# Engineering a nanobody against an archaeal Smr domain-containing protein

The starting design was a 118-residue nanobody seated against a helix and neighboring strands of an Smr domain-containing protein from Archaea. All structures and binding outcomes described here were predicted by computation, and none was measured.

Target sequence: MRVKKIKTNCGDFLKLDLHFLSVWQAKEKIRQHLKIAKEFRLSGLYLIHGFNNGNKIKTYIRGGSLENSLRDRGIKSNILPVKGNPGTSGILFLPSNEYCLSEI

Starting nanobody: QVQLVESGGGLVQAGGSLRLSCAASGSTSGLDVMGWYRQAPGKQRDFLAVIIGDDFTNYADSVKGRFTISRDNAKNTAYLQMNSLKVEDTAVYYCAAGAISDVDNRYWGQGTQVTVSS

In silico complex, binder last:
């Protein structure tokens, strides 16, 4: 079993690889991992999605839909770029360190 | 399909140590999350420690540095080493296990009492 923690200056993140999934599969995987990360007091998720043009998963994550879903569920968080890694986005649970509110 | 049995609880003096075990039996393939919780009388069940996969661990702030979670995958057993115990650690300790792919179905043990006397 390959479950990875990503340690950052913003805390520890649960890694989730979303390559080759449909958007529906990605939504369910994100839900599952969010529940785990919150229950176990992690700082958030690292979502690996790729950066190719027309990437529907990246669009879901970065285009506002995921943000709306998190807000509707009462999950206080920021969806952020990962420094130096355009194929990855982070969900950072709030409150968090001031240096972390705009990028991980 | 999965049964969890905690053991190792008991009475210990403050400053002492205990090691809890959580043995999983049954259809244990795919159990990638194992964790420890506790519940004192009149309080909500509190998360203490989790191990995910082989080496992903995390702890509640109240026990970090004093408690260590580990697992033996060959025995399907998780352990909680509890050091520097305090009276406020007195509670029933529960083991839980599950899979990330099935977060809505979590298995729980029956609990084991830990009592820390001053």
């Amino acid at each position: 079993m390959r479950v990875k923690k990503i340690k950052t200056n913003c805390g520890d993140f649960l890694k989730l690889d979303l390559h080759f999934l449909s958007v529906w599969q990605a939504k369910e995987k994100i839900r599952q991992h969010l529940k785990i990360a919150k229950e176990f007091r992690l700082s958030g998720l690292y979502l690996i999605h790729g950066f190719n043009n027309g990437n529907k998963i990246k669009t879901y994550i970065r285009g506002g839909s995921l943000e709306n879903s998190l807000r509707d569920r009462g999950i206080k968080s920021n969806i952020l770029p990962v420094k130096g890694n355009p194929g990855t986005s982070g969900i950072l649970f709030l409150p968090s360190n001031e240096y972390c509110l705009s990028e991980i | 399909q999965v049964q969890l049995v905690e053991s190792g609880g008991g009475l210990v003096q403050a400053g002492g140590s205990l090691r809890l075990s959580c043995a999983a039996s049954g259809s244990t393939s795919g159990l990638d999350v194992m964790g420890w919780y506790r519940q004192a009388p009149g309080k909500q069940r509190d998360f203490l420690a989790v191990i995910i996969g082989d080496d992903f661990t995390n702890y509640a702030d109240s026990v970090k540095g004093r408690f260590t979670i580990s697992r033996d995958n060959a025995k399907n057993t998780a352990y909680l080493q509890m050091n520097s115990l305090k009276v406020e650690d007195t509670a029933v300790y529960y083991c839980a296990a599950g899979a990330i792919s099935d977060v809505d179905n979590r298995y729980w043990g029956q609990g084991t009492q830990v009592t820390v006397s001053s």

Residues are numbered sequentially along each chain, without an antibody numbering scheme. The binder's CDR2 loop lay against target Val3, Lys4, Lys5, Leu14 and Leu42, while CDR3 followed the helix, forming salt bridges to target Arg31, Lys35 and Glu39. Binder residues Val33, Phe47 and Val50 gathered around target Phe40, and the binder's framework Tyr37 hydrogen-bonded to target Glu39. This nanobody was the first working design, the reference on which candidates were built and judged.

## F56Q, T57N and V103K

Binder Phe56 rested on target Val3, Lys4, Lys5, Leu14 and Leu42, and its neighbor Thr57 made a backbone hydrogen bond to target Lys5. In CDR3, Val103 lay against target Gln32, Lys35 and Ile36. Together, F56Q, T57N and V103K were a large loss for predicted binding, and no reliable pose emerged. Making two hydrophobic contacts polar may have been costly, but no single mutation could be blamed.

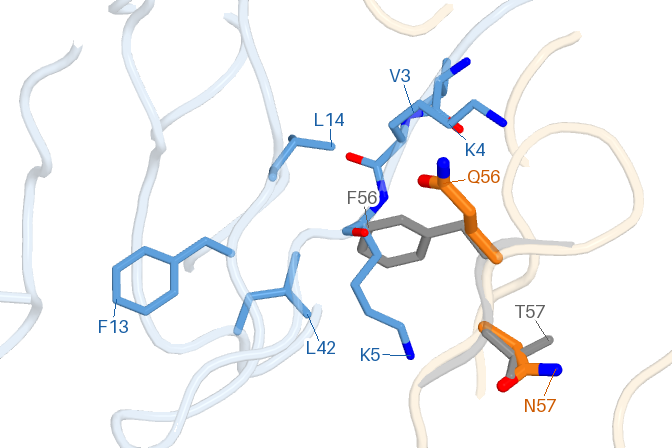
F56Q and T57N, overlaid on the earlier pose, with old side chains gray, new ones orange, and target Val3, Lys4, Lys5, Phe13, Leu14 and Leu42 blue. Only one of the repeated predictions is pictured each time, with dashes for its possible hydrogen bonds; the text counts only contacts that most of the models share.

## I52F

Ile52 in CDR2 touched target Val3. With I52F, predicted binding weakened, and the nanobody could not be placed with confidence. The rigid aromatic ring was perhaps too bulky for the space isoleucine had occupied.

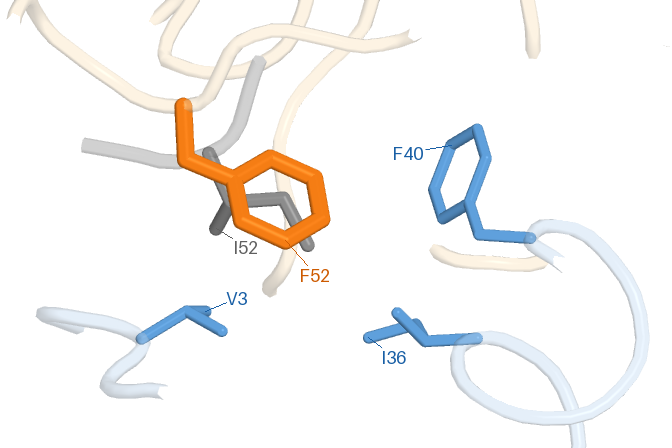
I52F beside target Val3, Ile36 and Phe40.

## D32G

Asp32 in CDR1 leaned on target Met1. The D32G variant underperformed the working design in predicted binding and gave no dependable pose. Glycine removes the side chain and frees the backbone, either of which might have unsettled the loop.

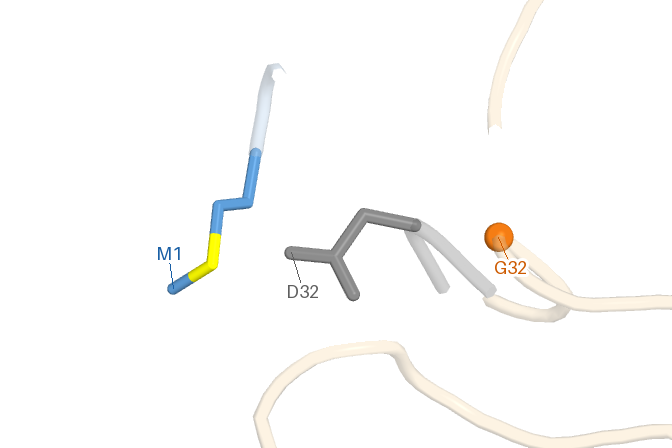
D32G beside target Met1.

## D32L

The next candidate replaced the same aspartate, beside target Met1, with leucine. The modelled result was a large loss of binding, again without a clear pose. Since glycine and leucine both fared poorly, aspartate's charge or polarity probably mattered.

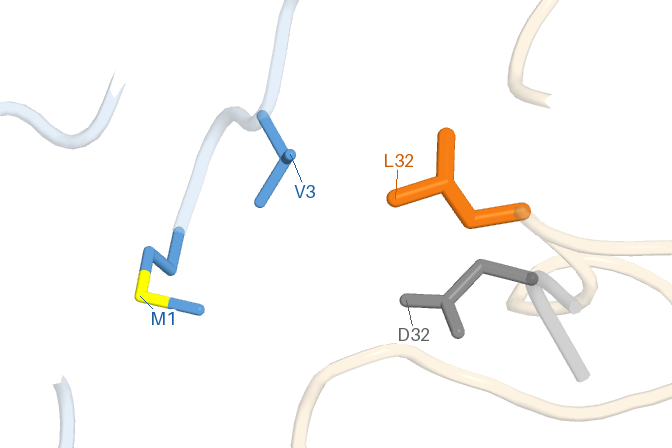
D32L with target Met1 and Val3.

## N58W

Asn58 in CDR2 hydrogen-bonded to the backbone of target Phe40 and Arg41 and touched target Leu42. N58W was a loss for predicted binding, leaving the pose uncertain. Tryptophan probably could not reproduce the hydrogen bonds of the compact amide.

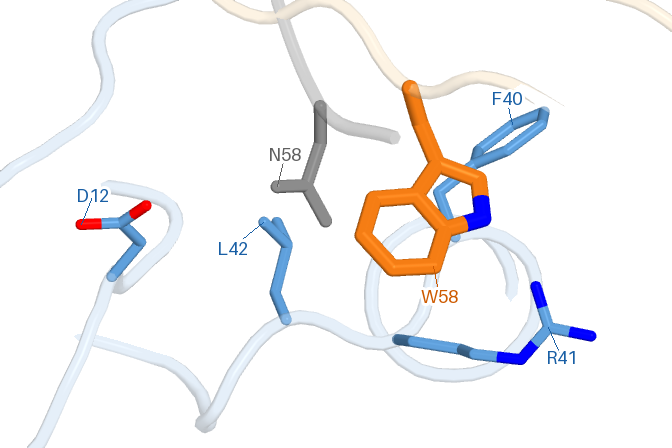
N58W among target Asp12, Phe40, Arg41 and Leu42.

## F56K

This mutation put lysine in place of the binder ring that covered target Val3, Lys4, Lys5, Leu14 and Leu42. With F56K, predicted binding weakened sharply, and no convincing complex formed in the model. A positive charge may have been unwelcome on a partly hydrophobic patch that already held two lysines.

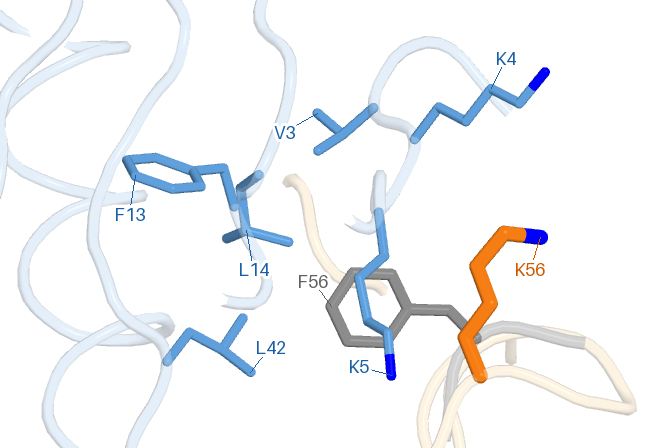
F56K with target Val3, Lys4, Lys5, Phe13, Leu14 and Leu42.

## T57I

Binder Thr57 held target Lys5 through a backbone hydrogen bond. The T57I variant outperformed the working design in predicted binding and took its place.

Ile57 kept that bond, while binder Ile100 lost contact with target His33 and binder Ser101 lost its backbone bond to target Gln32. These contacts did not explain the gain. Isoleucine favors an extended backbone and may have steadied this stretch of CDR2.

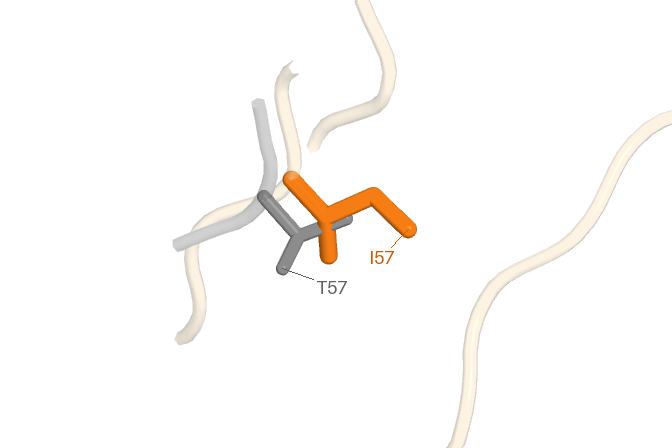
T57I, with no target residue close enough to be drawn.

## D55E, F56N and N58R

In CDR2, Asp55 grazed target Val3, and Phe56 covered the patch around it. Binder Asn58 now hydrogen-bonded to target Lys5 and the backbone of target Phe40, and touched target Leu42. Taking on D55E, F56N and N58R resulted in a large loss of predicted binding, with no trustworthy pose. Arginine near target Lys5 and Arg41 may have been repelled, although the three effects could not be separated.

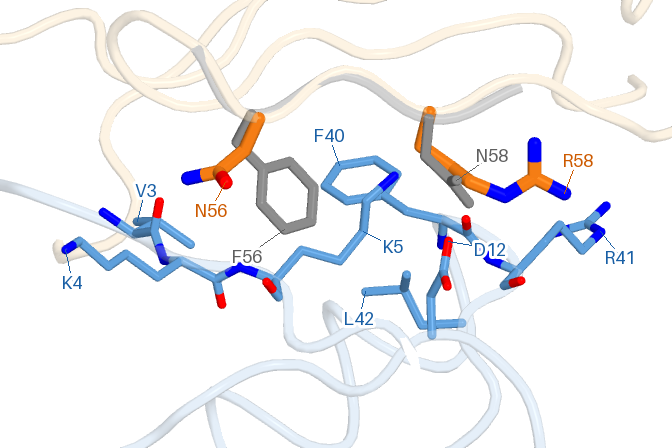
N58R and F56N, overlaid on the earlier pose, with target Val3, Lys4, Lys5, Asp12, Phe40, Arg41 and Leu42.

## S101P and D104N

In CDR3, Ser101 had no stable target contact, whereas Asp104 formed salt bridges with target Arg31 and Lys35. S101P with D104N was a loss for computed binding.

Binder Pro101 met target His33, and binder Asp32 gained a hydrogen bond to the backbone of target Val3, but the new Asn104 made no lasting contact. The lost salt bridges may have outweighed these additions, or proline may have strained the loop.

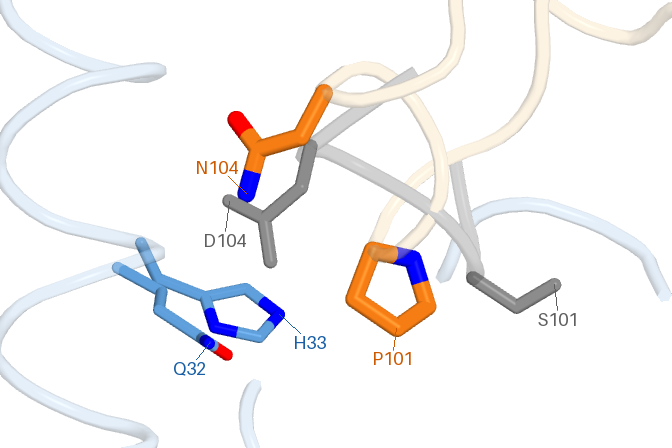
S101P and D104N near target Gln32 and His33, with the old binder overlaid on the new pose.

## I57V

Binder Ile57 made the backbone hydrogen bond to target Lys5. With I57V, predicted binding weakened, even though the bond survived. Valine also favors an extended backbone, so isoleucine's extra carbon apparently contributed something that the contacts did not reveal.

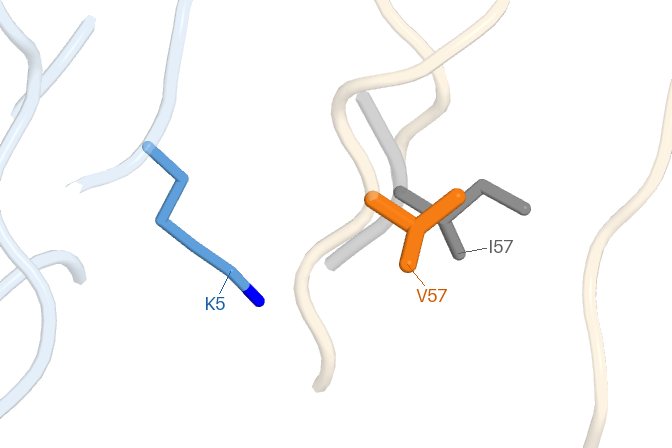
I57V beside target Lys5.

## D32F, F56L and I57V

Binder Asp32 now only brushed target Met1, binder Phe56 covered its usual patch, and binder Ile57 bonded to target Lys5. The variant carrying D32F, F56L and I57V fell far below the working design in predicted binding and had no reliable pose. I57V alone had been unfavorable, as had a hydrophobic residue at position 32, so several penalties may have accumulated.

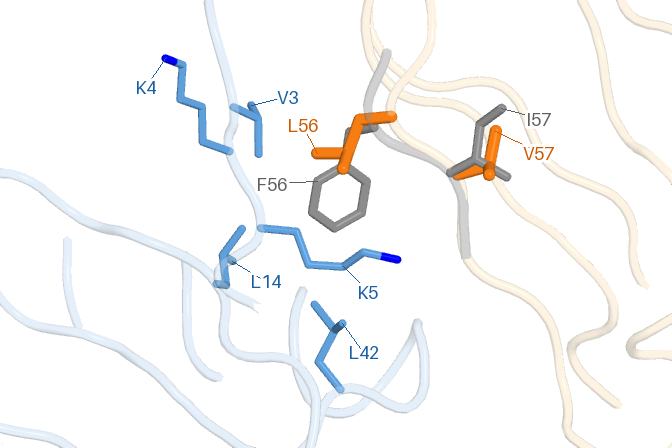
F56L and I57V, overlaid on the earlier pose, with target Val3, Lys4, Lys5, Leu14 and Leu42.

## G98F and S101R

Neither Gly98 nor Ser101 in CDR3 consistently touched the target. When the binder took on G98F and S101R, the result was an improvement in predicted binding, and both joined T57I in the working design.

Phe98 settled against target Ile36 and Phe40, and Arg101 made a backbone hydrogen bond to target Gln32. Covering more of the helix's hydrophobic face plausibly helped, although neither mutation was tested alone. The gain came despite binder Arg106 now lying near the like charge of target Lys35.

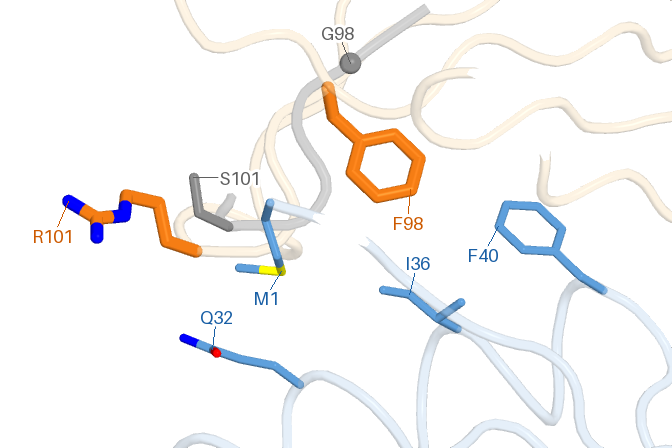
G98F and S101R with target Met1, Gln32, Ile36 and Phe40.

## V33L, D55A and R106I

Binder Val33 touched target Phe40, binder Asp55 skimmed target Arg2 and Val3, and binder Arg106 formed a salt bridge with target Glu39. V33L, D55A and R106I together were a large loss for predicted binding, and the pose was unresolved. Removing the salt bridge was a plausible cause, though the other mutations may have contributed.

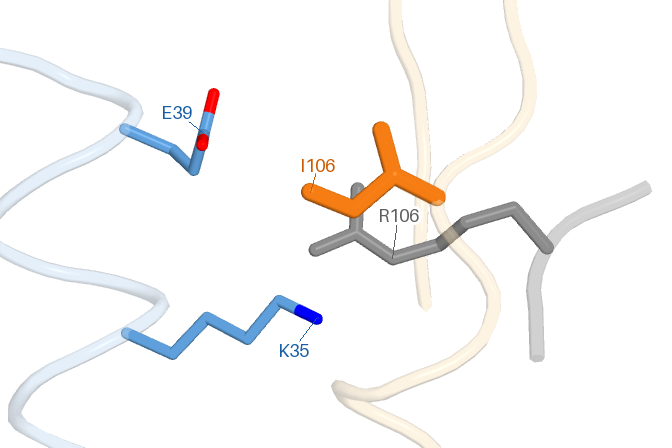
R106I beside target Lys35 and Glu39.

## V33I

This candidate added one carbon to binder Val33, which rested against target Phe40. With V33I, predicted binding held about steady, and the working design kept valine.

Ile33 retained the contact. Binder Ile100 gained contacts with target Val3 and His33, while binder Phe98 lost its contact with target Phe40, changes that may have roughly cancelled.

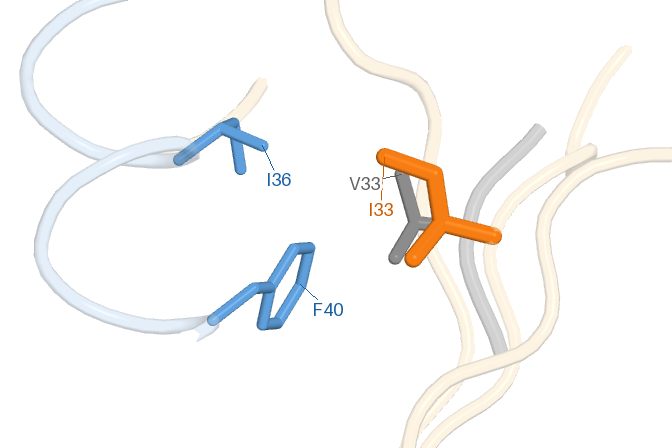
V33I beside target Ile36 and Phe40.

## F98I and R106G

Binder Phe98 lay on target Ile36 and Phe40, and binder Arg106 paired with target Glu39 near target Lys35. In predicted binding, the variant with F98I and R106G greatly underperformed the working design.

Ile98 reached both hydrophobic partners, but Gly106 had no stable contact. Binder Tyr37 gained a contact with target Phe40 as binder Ile52 lost one, and binder Arg101 lost its backbone bond. The missing salt bridge was again a likely, though unisolated, cause.

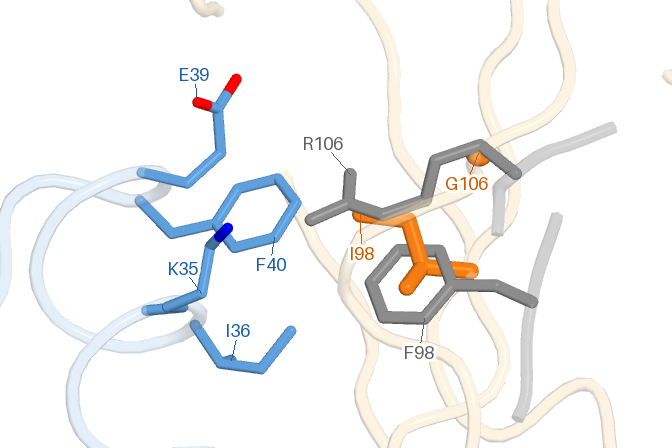
F98I and R106G with target Lys35, Ile36, Glu39 and Phe40.

## N58I and R106K

Binder Asn58 hydrogen-bonded to target Lys5 and the backbone of target Phe40, while binder Arg106 paired with target Glu39. Introducing N58I and R106K resulted in a large loss of modelled binding.

Lys106 preserved the salt bridge, but Ile58 offered only nonpolar contact with target Phe40 and Leu42. Binder Val33 and Ile52 also parted from target Phe40, and binder Phe47 from target Arg41. Taken with N58W, this suggested that asparagine's hydrogen bonds mattered, without showing that lysine was harmless.

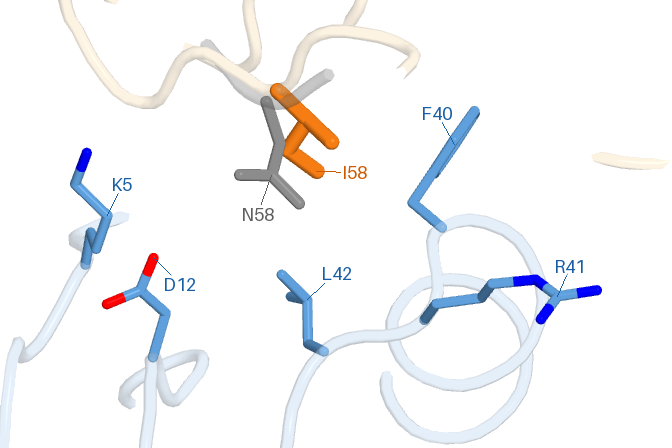
N58I among target Lys5, Asp12, Phe40, Arg41 and Leu42.

## V33I, F56G and A99S

Binder Val33 touched target Phe40, binder Phe56 still covered target Val3, Lys4, Lys5, Leu14 and Leu42, and Ala99 in CDR3 had no regular partner. V33I, F56G and A99S together were a gain for predicted binding, and all three entered the working design.

Ile33 stayed on target Phe40, Gly56 merely grazed target Lys5, and Ser99 remained without a partner. Binder Asp32 and Ile100 gained contacts with target Val3, and binder Asn58 regained its bond to the backbone of target Arg41. Meanwhile, binder Arg101, Val103 and Asp104 lost their respective links to target Gln32, Lys35 and Arg31.

The ring at position 56 was therefore dispensable in this setting. Glycine may have let CDR2 settle in a way that larger replacements could not, but it was never tested alone, and those replacements had been made in earlier designs.

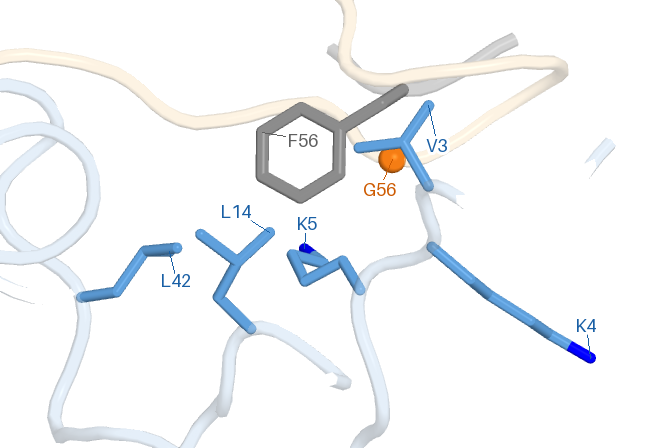
F56G with target Val3, Lys4, Lys5, Leu14 and Leu42.

## I57T

This mutation returned binder Ile57, still bonded through its backbone to target Lys5, to threonine. With I57T, predicted binding weakened. The bond persisted, while binder Ile52 exchanged contact with target Phe40 for target Leu14. Isoleucine at position 57 may thus have helped indirectly, by positioning CDR2.

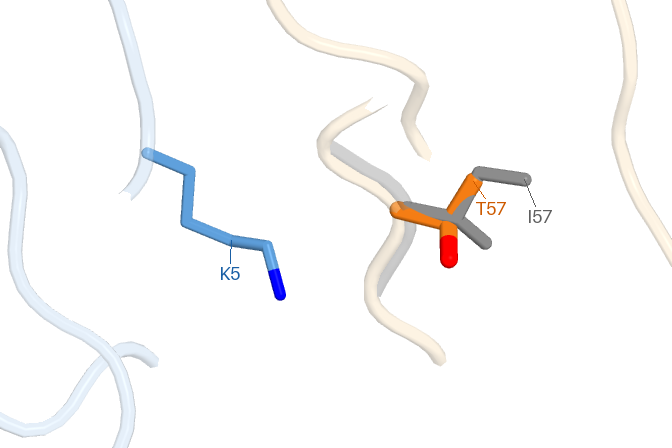
I57T beside target Lys5.

## G53S

Gly53 in CDR2 lightly touched target Val3. The G53S variant underperformed the working design in predicted binding. Ser53 added a hydrogen bond to the backbone of target Val3, but binder Ile52 left target Phe40, and binder Arg106 came close to the positive charge of target Lys35. The new bond apparently did not repay that rearrangement.

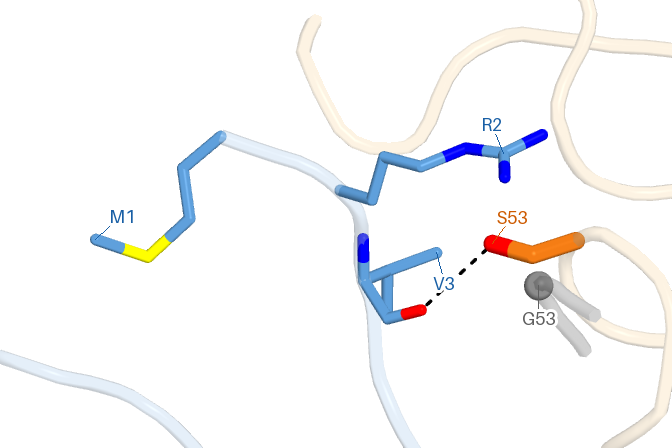
G53S with target Met1, Arg2 and Val3.

## The final design

The best design carried V33I, F56G, T57I, G98F, A99S and S101R. Its predicted binding was far better than that of the starting nanobody, and its interface was modelled with confidence.

Final nanobody: QVQLVESGGGLVQAGGSLRLSCAASGSTSGLDIMGWYRQAPGKQRDFLAVIIGDDGINYADSVKGRFTISRDNAKNTAYLQMNSLKVEDTAVYYCAAFSIRDVDNRYWGQGTQVTVSS

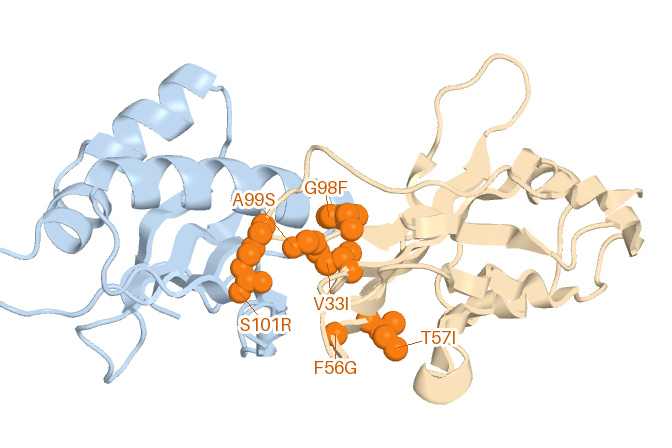
The whole final complex, with the target pale blue, the binder pale orange and side chains that differ from the start as orange spheres.

## What this target wants from a binder

The predictions favored a hydrophobic enclosure for target Phe40, built from binder Ile33, Phe47, Val50, Ile52 and Phe98. Binder Phe98, Ile100 and Val103 extended this cover over target Ile36, while binder Asp32, Ile52 and Ile100 met target Val3.

Around that core, they favored specific polar partners. Binder Tyr37 and the positive Arg106 engaged target Glu39, and the small amide of binder Asn58 bonded to the backbone of target Phe40 and Arg41. Binder position 57 held target Lys5 through its backbone, yet isoleucine there was preferred to threonine or valine.

Among single binder mutations, the predictions disfavored glycine or leucine at 32, phenylalanine at 52, serine at 53, lysine at 56 and tryptophan at 58. Every combination that replaced Asn58 or Arg106 also fared poorly. More contact was not always favored: an added hydrogen bond at position 53 accompanied weaker predicted binding, while the best design had only glycine at position 56.